The starting design was an antibody Fv, with a heavy chain (HC) and a light chain (LC), directed at a thioredoxin family protein from Anaerofustis. All structures and binding effects here were computed, not measured, and may be mistaken.

Target: MKEDLNIIILTTNWCPHCRKMERVLDNLGVKYKNYDIYKNSEITNKYPLLKLPTTYFLKGEEVVFLIKGTKEEKEVKSLIDKYFV

Starting design: VH: QVHLVQSGSELKKPGASVKVSCKASGYTDEITYIKWVRQAPGQGLEWMGWIYVEYAKPAYAQGFTGRFVFSLDTSVDTAFLEISSLKTEDTGIYYCATELYEVPEVVNTVDIKMAVWGRGTLVTVSS VL: QSVLTQPPSASGTPGQSVNISCSGSSSNIGRNYVYWYQQLPGTAPKLLIYRNNKRPSGVPDRFSGSKSDTSASLAISGLRSEDEADYYCATVDVITSDTLFGGGTKLTVL

The two are predicted to dock like this:
Amino acid sequence: MKEDLNIIILTTNWCPHCRKMERVLDNLGVKYKNYDIYKNSEITNKYPLLKLPTTYFLKGEEVVFLIKGTKEEKEVKSLIDKYFV
Amino acid sequence: QVHLVQSGSELKKPGASVKVSCKASGYTDEITYIKWVRQAPGQGLEWMGWIYVEYAKPAYAQGFTGRFVFSLDTSVDTAFLEISSLKTEDTGIYYCATELYEVPEVVNTVDIKMAVWGRGTLVTVSS
Amino acid sequence: QSVLTQPPSASGTPGQSVNISCSGSSSNIGRNYVYWYQQLPGTAPKLLIYRNNKRPSGVPDRFSGSKSDTSASLAISGLRSEDEADYYCATVDVITSDTLFGGGTKLTVL
Repeated sequence: MKEDLNIIILTTNWCPHCRKMERVLDNLGVKYKNYDIYKNSEITNKYPLLKLPTTYFLKGEEVVFLIKGTKEEKEVKSLIDKYFV
Repeated sequence: QVHLVQSGSELKKPGASVKVSCKASGYTDEITYIKWVRQAPGQGLEWMGWIYVEYAKPAYAQGFTGRFVFSLDTSVDTAFLEISSLKTEDTGIYYCATELYEVPEVVNTVDIKMAVWGRGTLVTVSS
Repeated sequence: QSVLTQPPSASGTPGQSVNISCSGSSSNIGRNYVYWYQQLPGTAPKLLIYRNNKRPSGVPDRFSGSKSDTSASLAISGLRSEDEADYYCATVDVITSDTLFGGGTKLTVL
């Protein structure tokens, strides 16, 4: 059970790595919320953009870990399992 | 360390243009975006917007979508602010700024490693 | 222009504590992190507090920030003459997506 897992991904519409990371999250069956940083730049006050994409893995609003850019599906799953029981 | 070195003061007439530079040095590959802030004489700070470094794509605050252009020359690690059709109300100090974040391994709190401001460029627009 | 309200001035004597208030709304301070900047006379702003209450390296712990509801406060304890400066709060407004600064507070150390 992925208790209290919230996922936010910071993206742009022209970013291929953003689409790749979204596919990774989709394949893992996790829900996430996409923020285009040019349409919703206010999100970067709480969750700064470090690279395109930046993916935040949260408990509530608290950052547990983040991923800059892309990572492979297996590695992302391993990280979720490690930090979200 | 990162430093932002801004170009010297400018004295211009209304209708002219000015181009302010902001040269980054040090750990420049960690810079994600450059922010621009202005300060009119005796006034507070005013947000102008930012430019995302990797793709040189600007975002402008409300009120700065016309005569103001942010750009980059990554070959010399320099951001630019160009103001066209200068007006006397454009007089002020123009700052560039950035933040670098701690990004250890995978587990990360969003802590600021350092926050950097240029010293500002005074632009005076006078008839 | 500014939607964040600060008192235009504040004062204290060396060794005292002072609080500088910053009032906003549910669309800015109520939803987003507050930052504080110190601007010494004739210099660029310096980040003093980020994410409501965190200090960057090099900022002494006598500077502290807090936030409650739609307001924020900067506290300076053990006041020193070198603290004489202008202080600005800032946050992001979710309606405009723009950073908002407070109007600034001139702190005088008597």

Numbering is sequential along each chain, and residues without an HC or LC label belong to the target. The HC covered a patch of loops: HC W50 lay against I37 and Y38, HC Y101 against P48 and L50, and HC T32 and HC Y52 hydrogen-bonded to the backbones of L50 and L52. The LC loops held the helix carrying S41, E42, N45 and K46. Each step edited the incumbent, the best design up to that point.

## Step 1: LC 51 and 92

LC R51->K + LC V92->Y was expected to hurt binding badly. LC R51 had hydrogen-bonded to the K46 backbone, and LC V92 had rested against E42 and N45. The variant could not be placed reliably, but tyrosine may have been too bulky beside the helix.

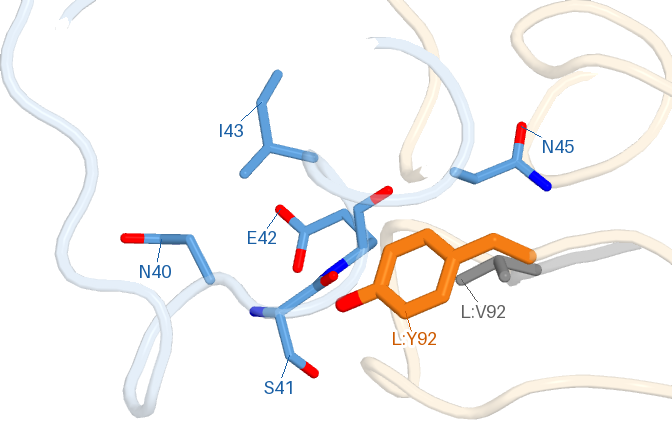
LC V92->Y laid onto the earlier pose near E42 and N45, with the old side chain gray, the new one orange and target residues blue. Here and below, any dashes link polar atoms that lie close in one sampled model; the text counts only contacts that most of the models share.

## Step 2: LC 33 and 97

A large loss was expected from LC Y33->H + LC S97->L. LC Y33 had covered N45 and K46, while LC S97 had hydrogen-bonded to S41 and E42. No dependable pose emerged, though leucine lacks the hydroxyl that probably suited E42.

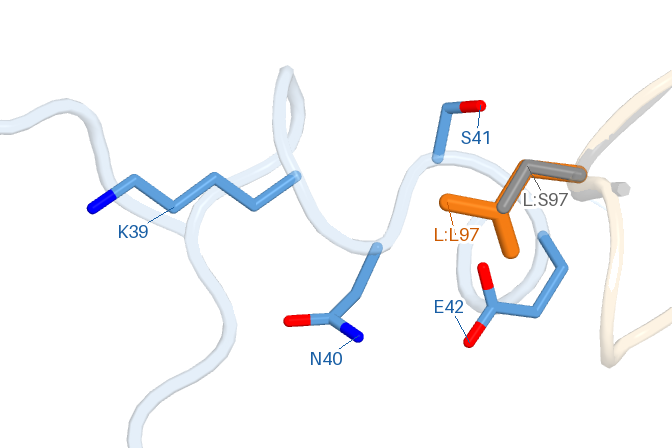
LC S97->L laid onto the earlier pose beside S41 and E42.

## Step 3: LC 33 and 92

LC Y33->F + LC V92->S was expected to help, and became the incumbent. LC F33 kept the contacts with N45 and K46, suggesting that the tyrosine hydroxyl was dispensable. LC S92 still met E42 and N45, plausible partners for a small polar residue. HC V107 and HC N108 gained backbone hydrogen bonds to strand residues V64 and V63, while HC V103 left K68. Neither edit could be credited alone.

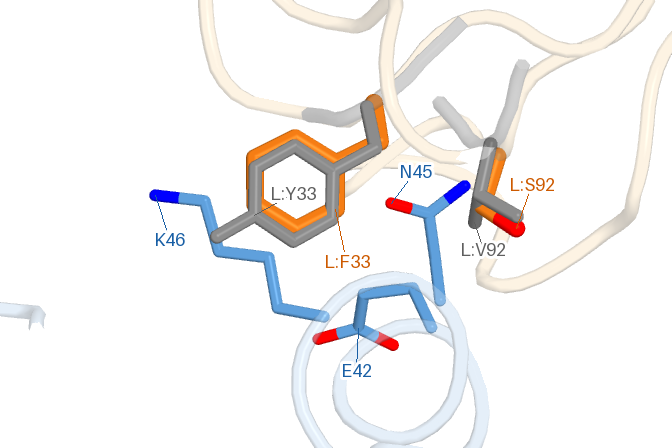
LC Y33->F + LC V92->S with E42, N45 and K46.

## Step 4: HC 114

HC M114->E was expected to help and was carried forward. Neither side chain at this CDR-H3 position made lasting contact with the target. HC T32 gained packing on L50, but HC Y55 lost L52 and HC N108 lost E62 and its bond to V63. These shifts did not explain the gain.

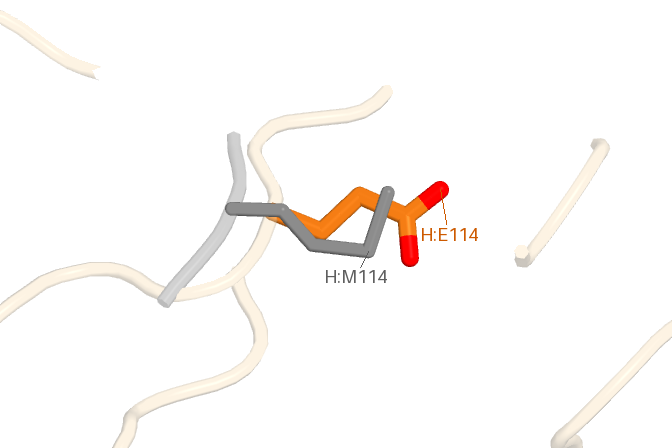
HC M114->E, with no target residue close enough to draw.

## Step 5: HC 108 and LC 33

Little change was expected from HC N108->P + LC F33->Y, so the incumbent stayed. Proline only grazed V63, as asparagine had, and HC V107 lost contact with it. Either aromatic ring at LC 33 covered N45 and K46.

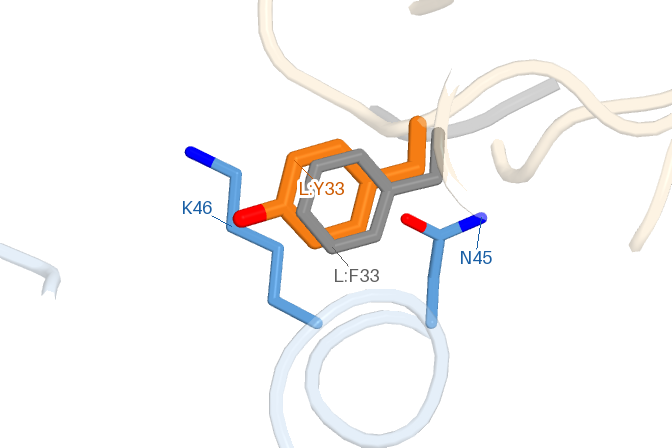
LC F33->Y beside N45 and K46.

## Step 6: HC 32 and LC 91

HC T32->M + LC T91->V was expected to hurt severely, and left no trustworthy pose. HC T32 had nestled against L49 and L50 and bonded to the L50 backbone, whereas LC T91 had only brushed N45. Losing the HC hydroxyl was the likelier cause, though it was not tested alone.

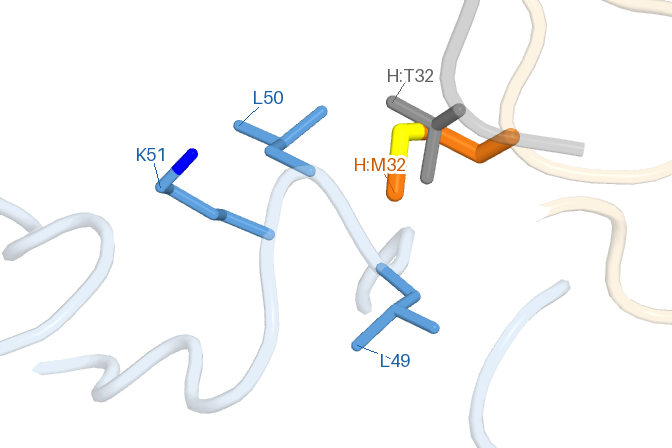
HC T32->M near L49, L50 and K51.

## Step 7: HC 52

HC Y52->M was expected to make little difference and was not kept. Methionine gave up L49 and the hydrogen bond to the L52 backbone, but lay against I37, Y38 and L52. Its flexible, nonpolar chain may have compensated through packing.

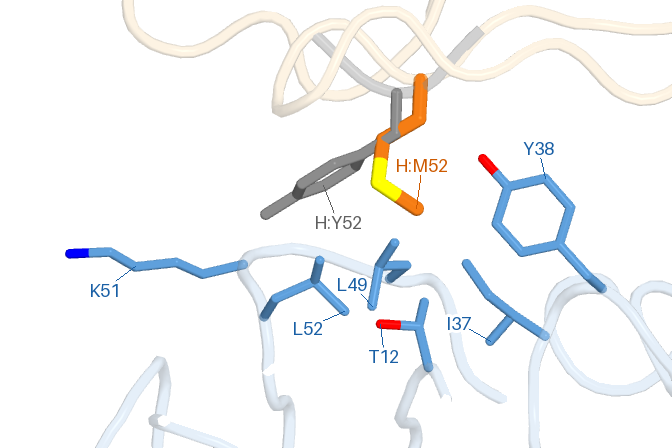
HC Y52->M among I37, Y38, L49 and L52.

## Step 8: HC 52 and 105, LC 33 and 97

The expectation for HC Y52->F + HC E105->A + LC F33->Y + LC S97->W was that it would hurt greatly. HC F52 retained only L49, losing the L52 bond without methionine's extra contacts. LC W97 leaned on K39 and E42 where serine had hydrogen-bonded to them. Either loss could have mattered; HC 105 remained peripheral and LC 33 kept its contacts.

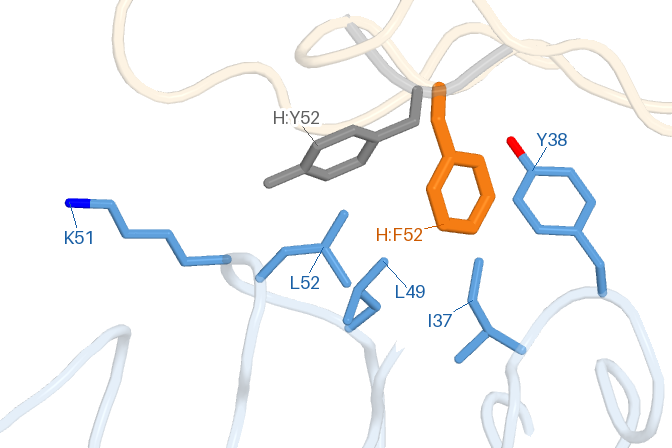
HC Y52->F near L49 and L52.

## Step 9: HC 33, 55 and 110, LC 33

HC Y33->S + HC Y55->Q + HC V110->R + LC F33->T was expected to hurt heavily. No pose was credible, so the cause stayed uncertain. The HC tyrosines had hardly touched the target. More suspect were putting a long, charged residue where HC V110 had met nonpolar P48, and removing the ring over N45 and K46.

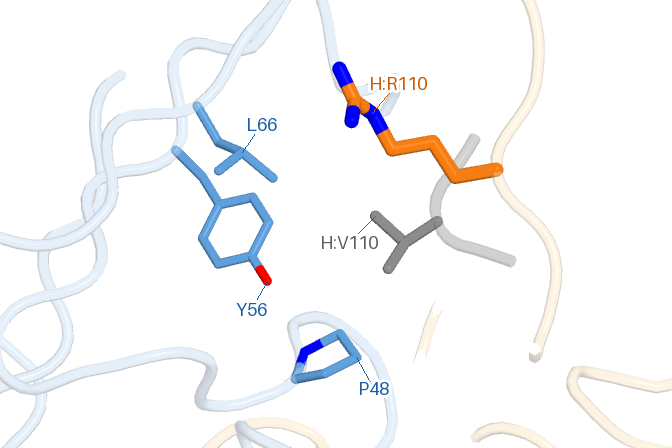
HC V110->R laid onto the earlier pose near P48, Y56 and L66.

## Step 10: LC 33 and 97

LC F33->S + LC S97->R was expected to hurt. LC S33 kept its backbone bond to N45 but no longer packed against the helix. LC R97 touched E42 without hydrogen-bonding to it, despite their opposite charges. HC V110 also lost P48 and LC R51 lost K46, consistent with a looser fit.

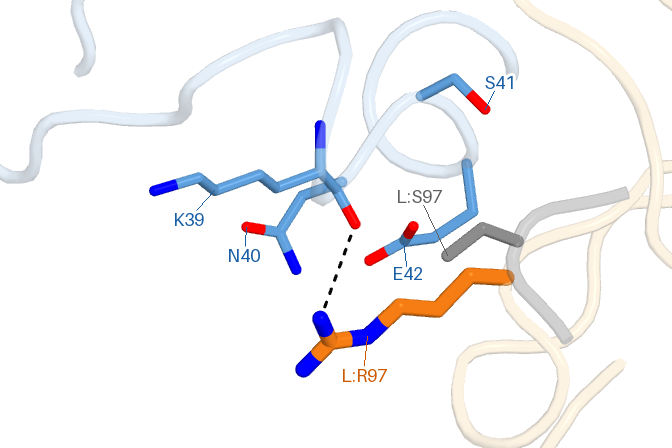
LC S97->R beside K39, S41 and E42.

## Step 11: HC 106 and LC 32

HC V106->E + LC N32->T was expected to leave binding much as it was, and was dropped. Glutamate largely gave up valine's packing on Y83, while LC T32 met N45 as asparagine had. The Y83 contact therefore seemed inessential.

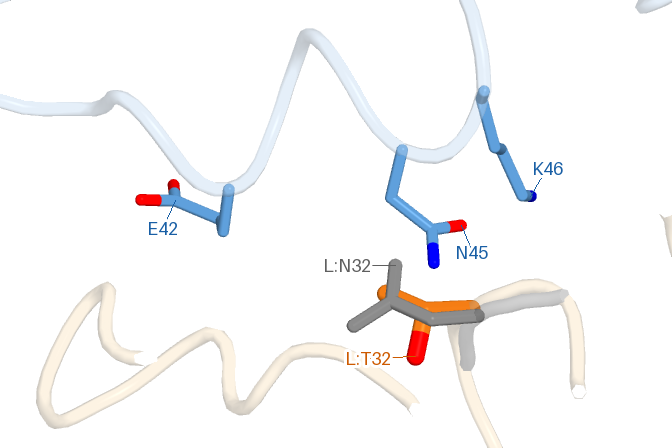
LC N32->T near E42, N45 and K46.

## Step 12: HC 33, LC 32, 33 and 94

HC Y33->T + LC N32->L + LC F33->Y + LC V94->T was expected to help, and replaced the incumbent. LC L32 extended its packing from N45 to E42 and K46, perhaps against the nonpolar stems of their side chains. LC Y33 held the same contacts, while HC T33 and LC T94 drew back from L49 and E42. HC E54 gained a salt bridge with K51, and LC Y35 a bond to the N45 backbone. No edit's share was isolated.

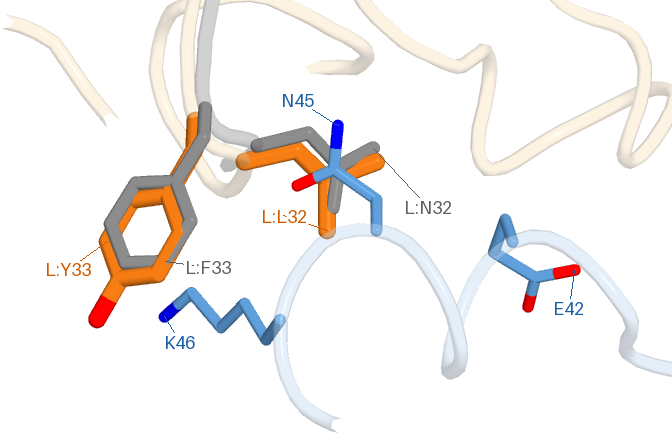
LC F33->Y + LC N32->L against E42, N45 and K46.

## Step 13: LC 51

LC R51->Q was expected to neither help nor hurt, and was set aside. The shorter, neutral glutamine lost the hydrogen bond to the K46 backbone, so neither that bond nor the charge appeared necessary here.

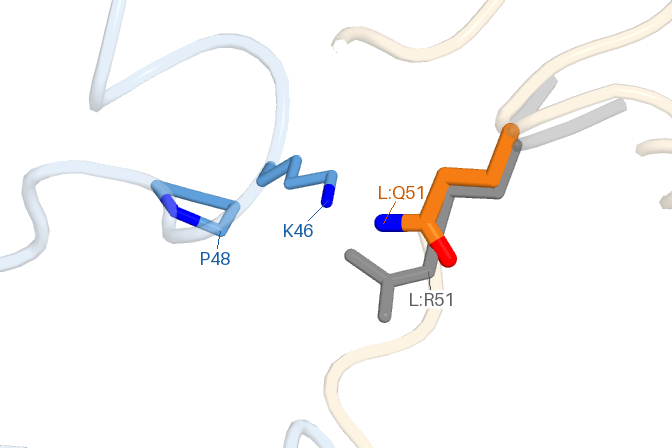
LC R51->Q near K46 and P48.

## Step 14: HC 103

For HC V103->I, no real change was expected, and the incumbent stood. Isoleucine kept L66 and also reached L50. Both residues suited these leucines, but the extra reach brought no evident benefit.

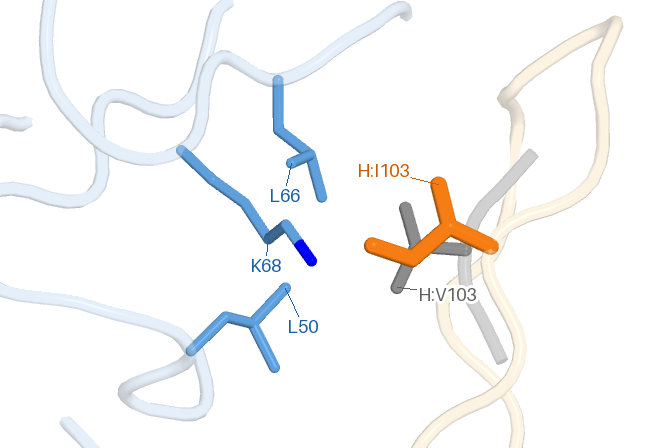
HC V103->I with L50, L66 and K68.

## Step 15: LC 51 and 97

LC R51->Y + LC S97->T was expected to be roughly neutral and was not adopted. LC Y51 lost the K46 bond and only skimmed N45 and P48. LC T97 kept the backbone bond to S41 but lost those to K39 and E42. This suggested that small size at LC 97 mattered more than those bonds.

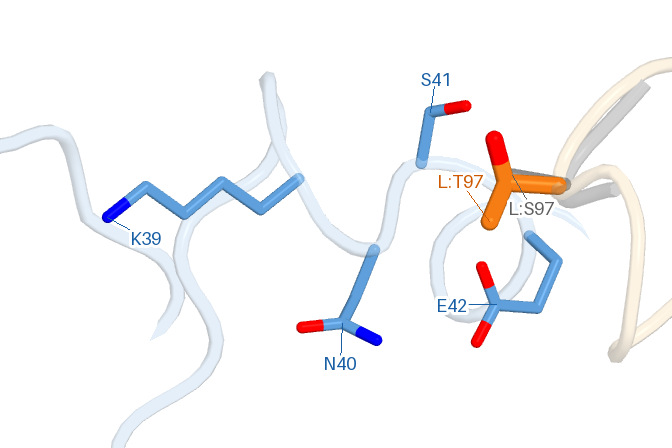
LC S97->T beside K39, S41 and E42.

## Step 16: HC 55 and 108, LC 31 and 35

HC Y55->K + HC N108->T + LC R31->K + LC Y35->R was expected to have little net effect, leaving the incumbent in place. HC K55 still met W14, and LC K31 kept the bond to K46, which used the LC backbone. HC T108 withdrew from V64 and F65, and LC R35 lost the N45 bond, so those contacts looked optional.

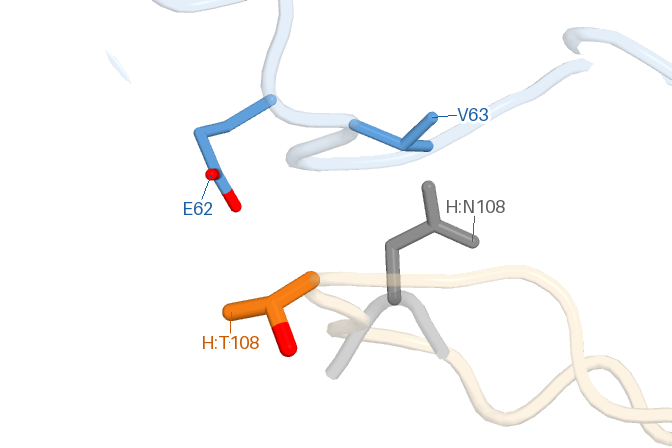
HC N108->T near E62 and V63, with the old binder laid onto the new pose.

## Step 17: HC 55 and LC 35

Binding was expected to stay about level with HC Y55->W + LC Y35->T, which was not retained. The larger HC W55 spread from W14 to C15 and L52, while LC T35 lost the N45 bond. Either the effects cancelled or both were minor.

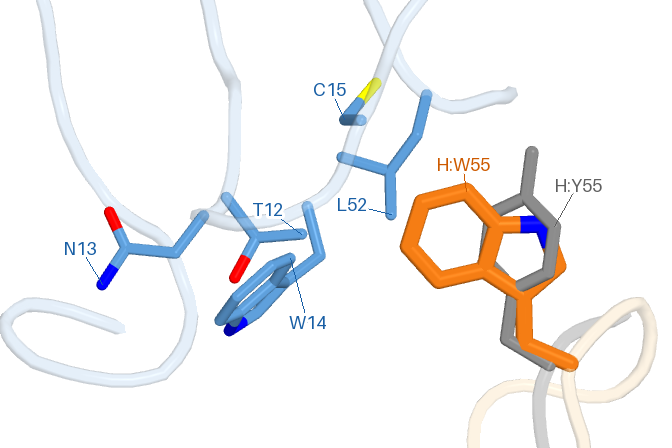
HC Y55->W with W14, C15 and L52.

## Step 18: HC 54, LC 35, 91 and 92

HC E54->A + LC Y35->L + LC T91->V + LC S92->R was expected to hurt sharply. HC A54 lost the K51 salt bridge, LC L35 lost the N45 bond, and LC V91 stayed marginal. LC R92 still met E42 and N45, but LC S97 lost its bonds to K39 and E42, and LC R51 its bond to K46. Arginine may have crowded the helix, although the blame could not be apportioned.

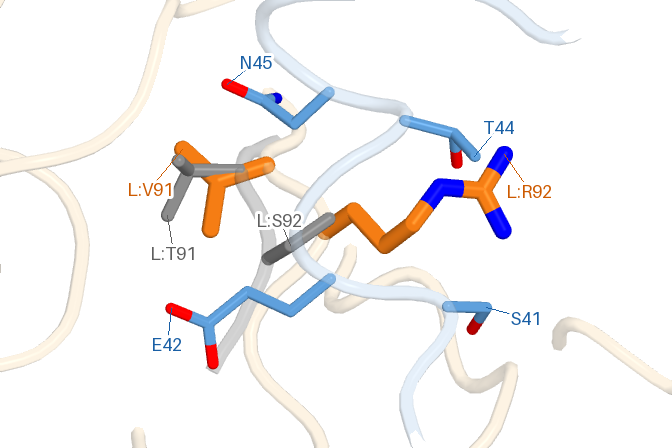
LC S92->R + LC T91->V near S41, E42, T44 and N45.

## What the predictions favor

The best design came from step 12. It carried HC Y33->T + HC M114->E + LC N32->L + LC V92->S + LC V94->T, and was predicted to bind far better than the start, with a confidently modelled interface.

Final design: VH: QVHLVQSGSELKKPGASVKVSCKASGYTDEITTIKWVRQAPGQGLEWMGWIYVEYAKPAYAQGFTGRFVFSLDTSVDTAFLEISSLKTEDTGIYYCATELYEVPEVVNTVDIKEAVWGRGTLVTVSS VL: QSVLTQPPSASGTPGQSVNISCSGSSSNIGRLYVYWYQQLPGTAPKLLIYRNNKRPSGVPDRFSGSKSDTSASLAISGLRSEDEADYYCATSDTITSDTLFGGGTKLTVL

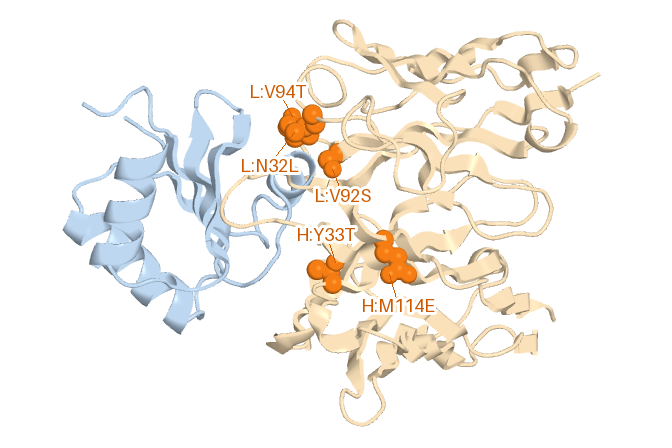
The final complex, with the target pale blue, the binder pale orange and side chains changed from the start as orange spheres.

Along the S41 to K46 helix, the predictions favored phenylalanine or tyrosine at LC 33, serine at LC 92, and serine or threonine at LC 97. Leucine at LC 32 broadened the packing.

On the loops, the best design kept HC W50 against I37 and Y38, HC T32 bonded to L50, and HC Y101 and HC V110 on P48. HC 52 accepted tyrosine, which bonded to L52, or methionine, which packed more widely. HC E54 complemented K51, while HC E114 helped without an evident contact. HC 55, HC 108, LC 35 and LC 51 tolerated varied side chains.

The predictions argued against bulk at LC 92 or LC 97, histidine or small residues at LC 33, methionine at HC 32, phenylalanine at HC 52 and arginine at HC 110. Each warning came from combined edits, so none was established alone.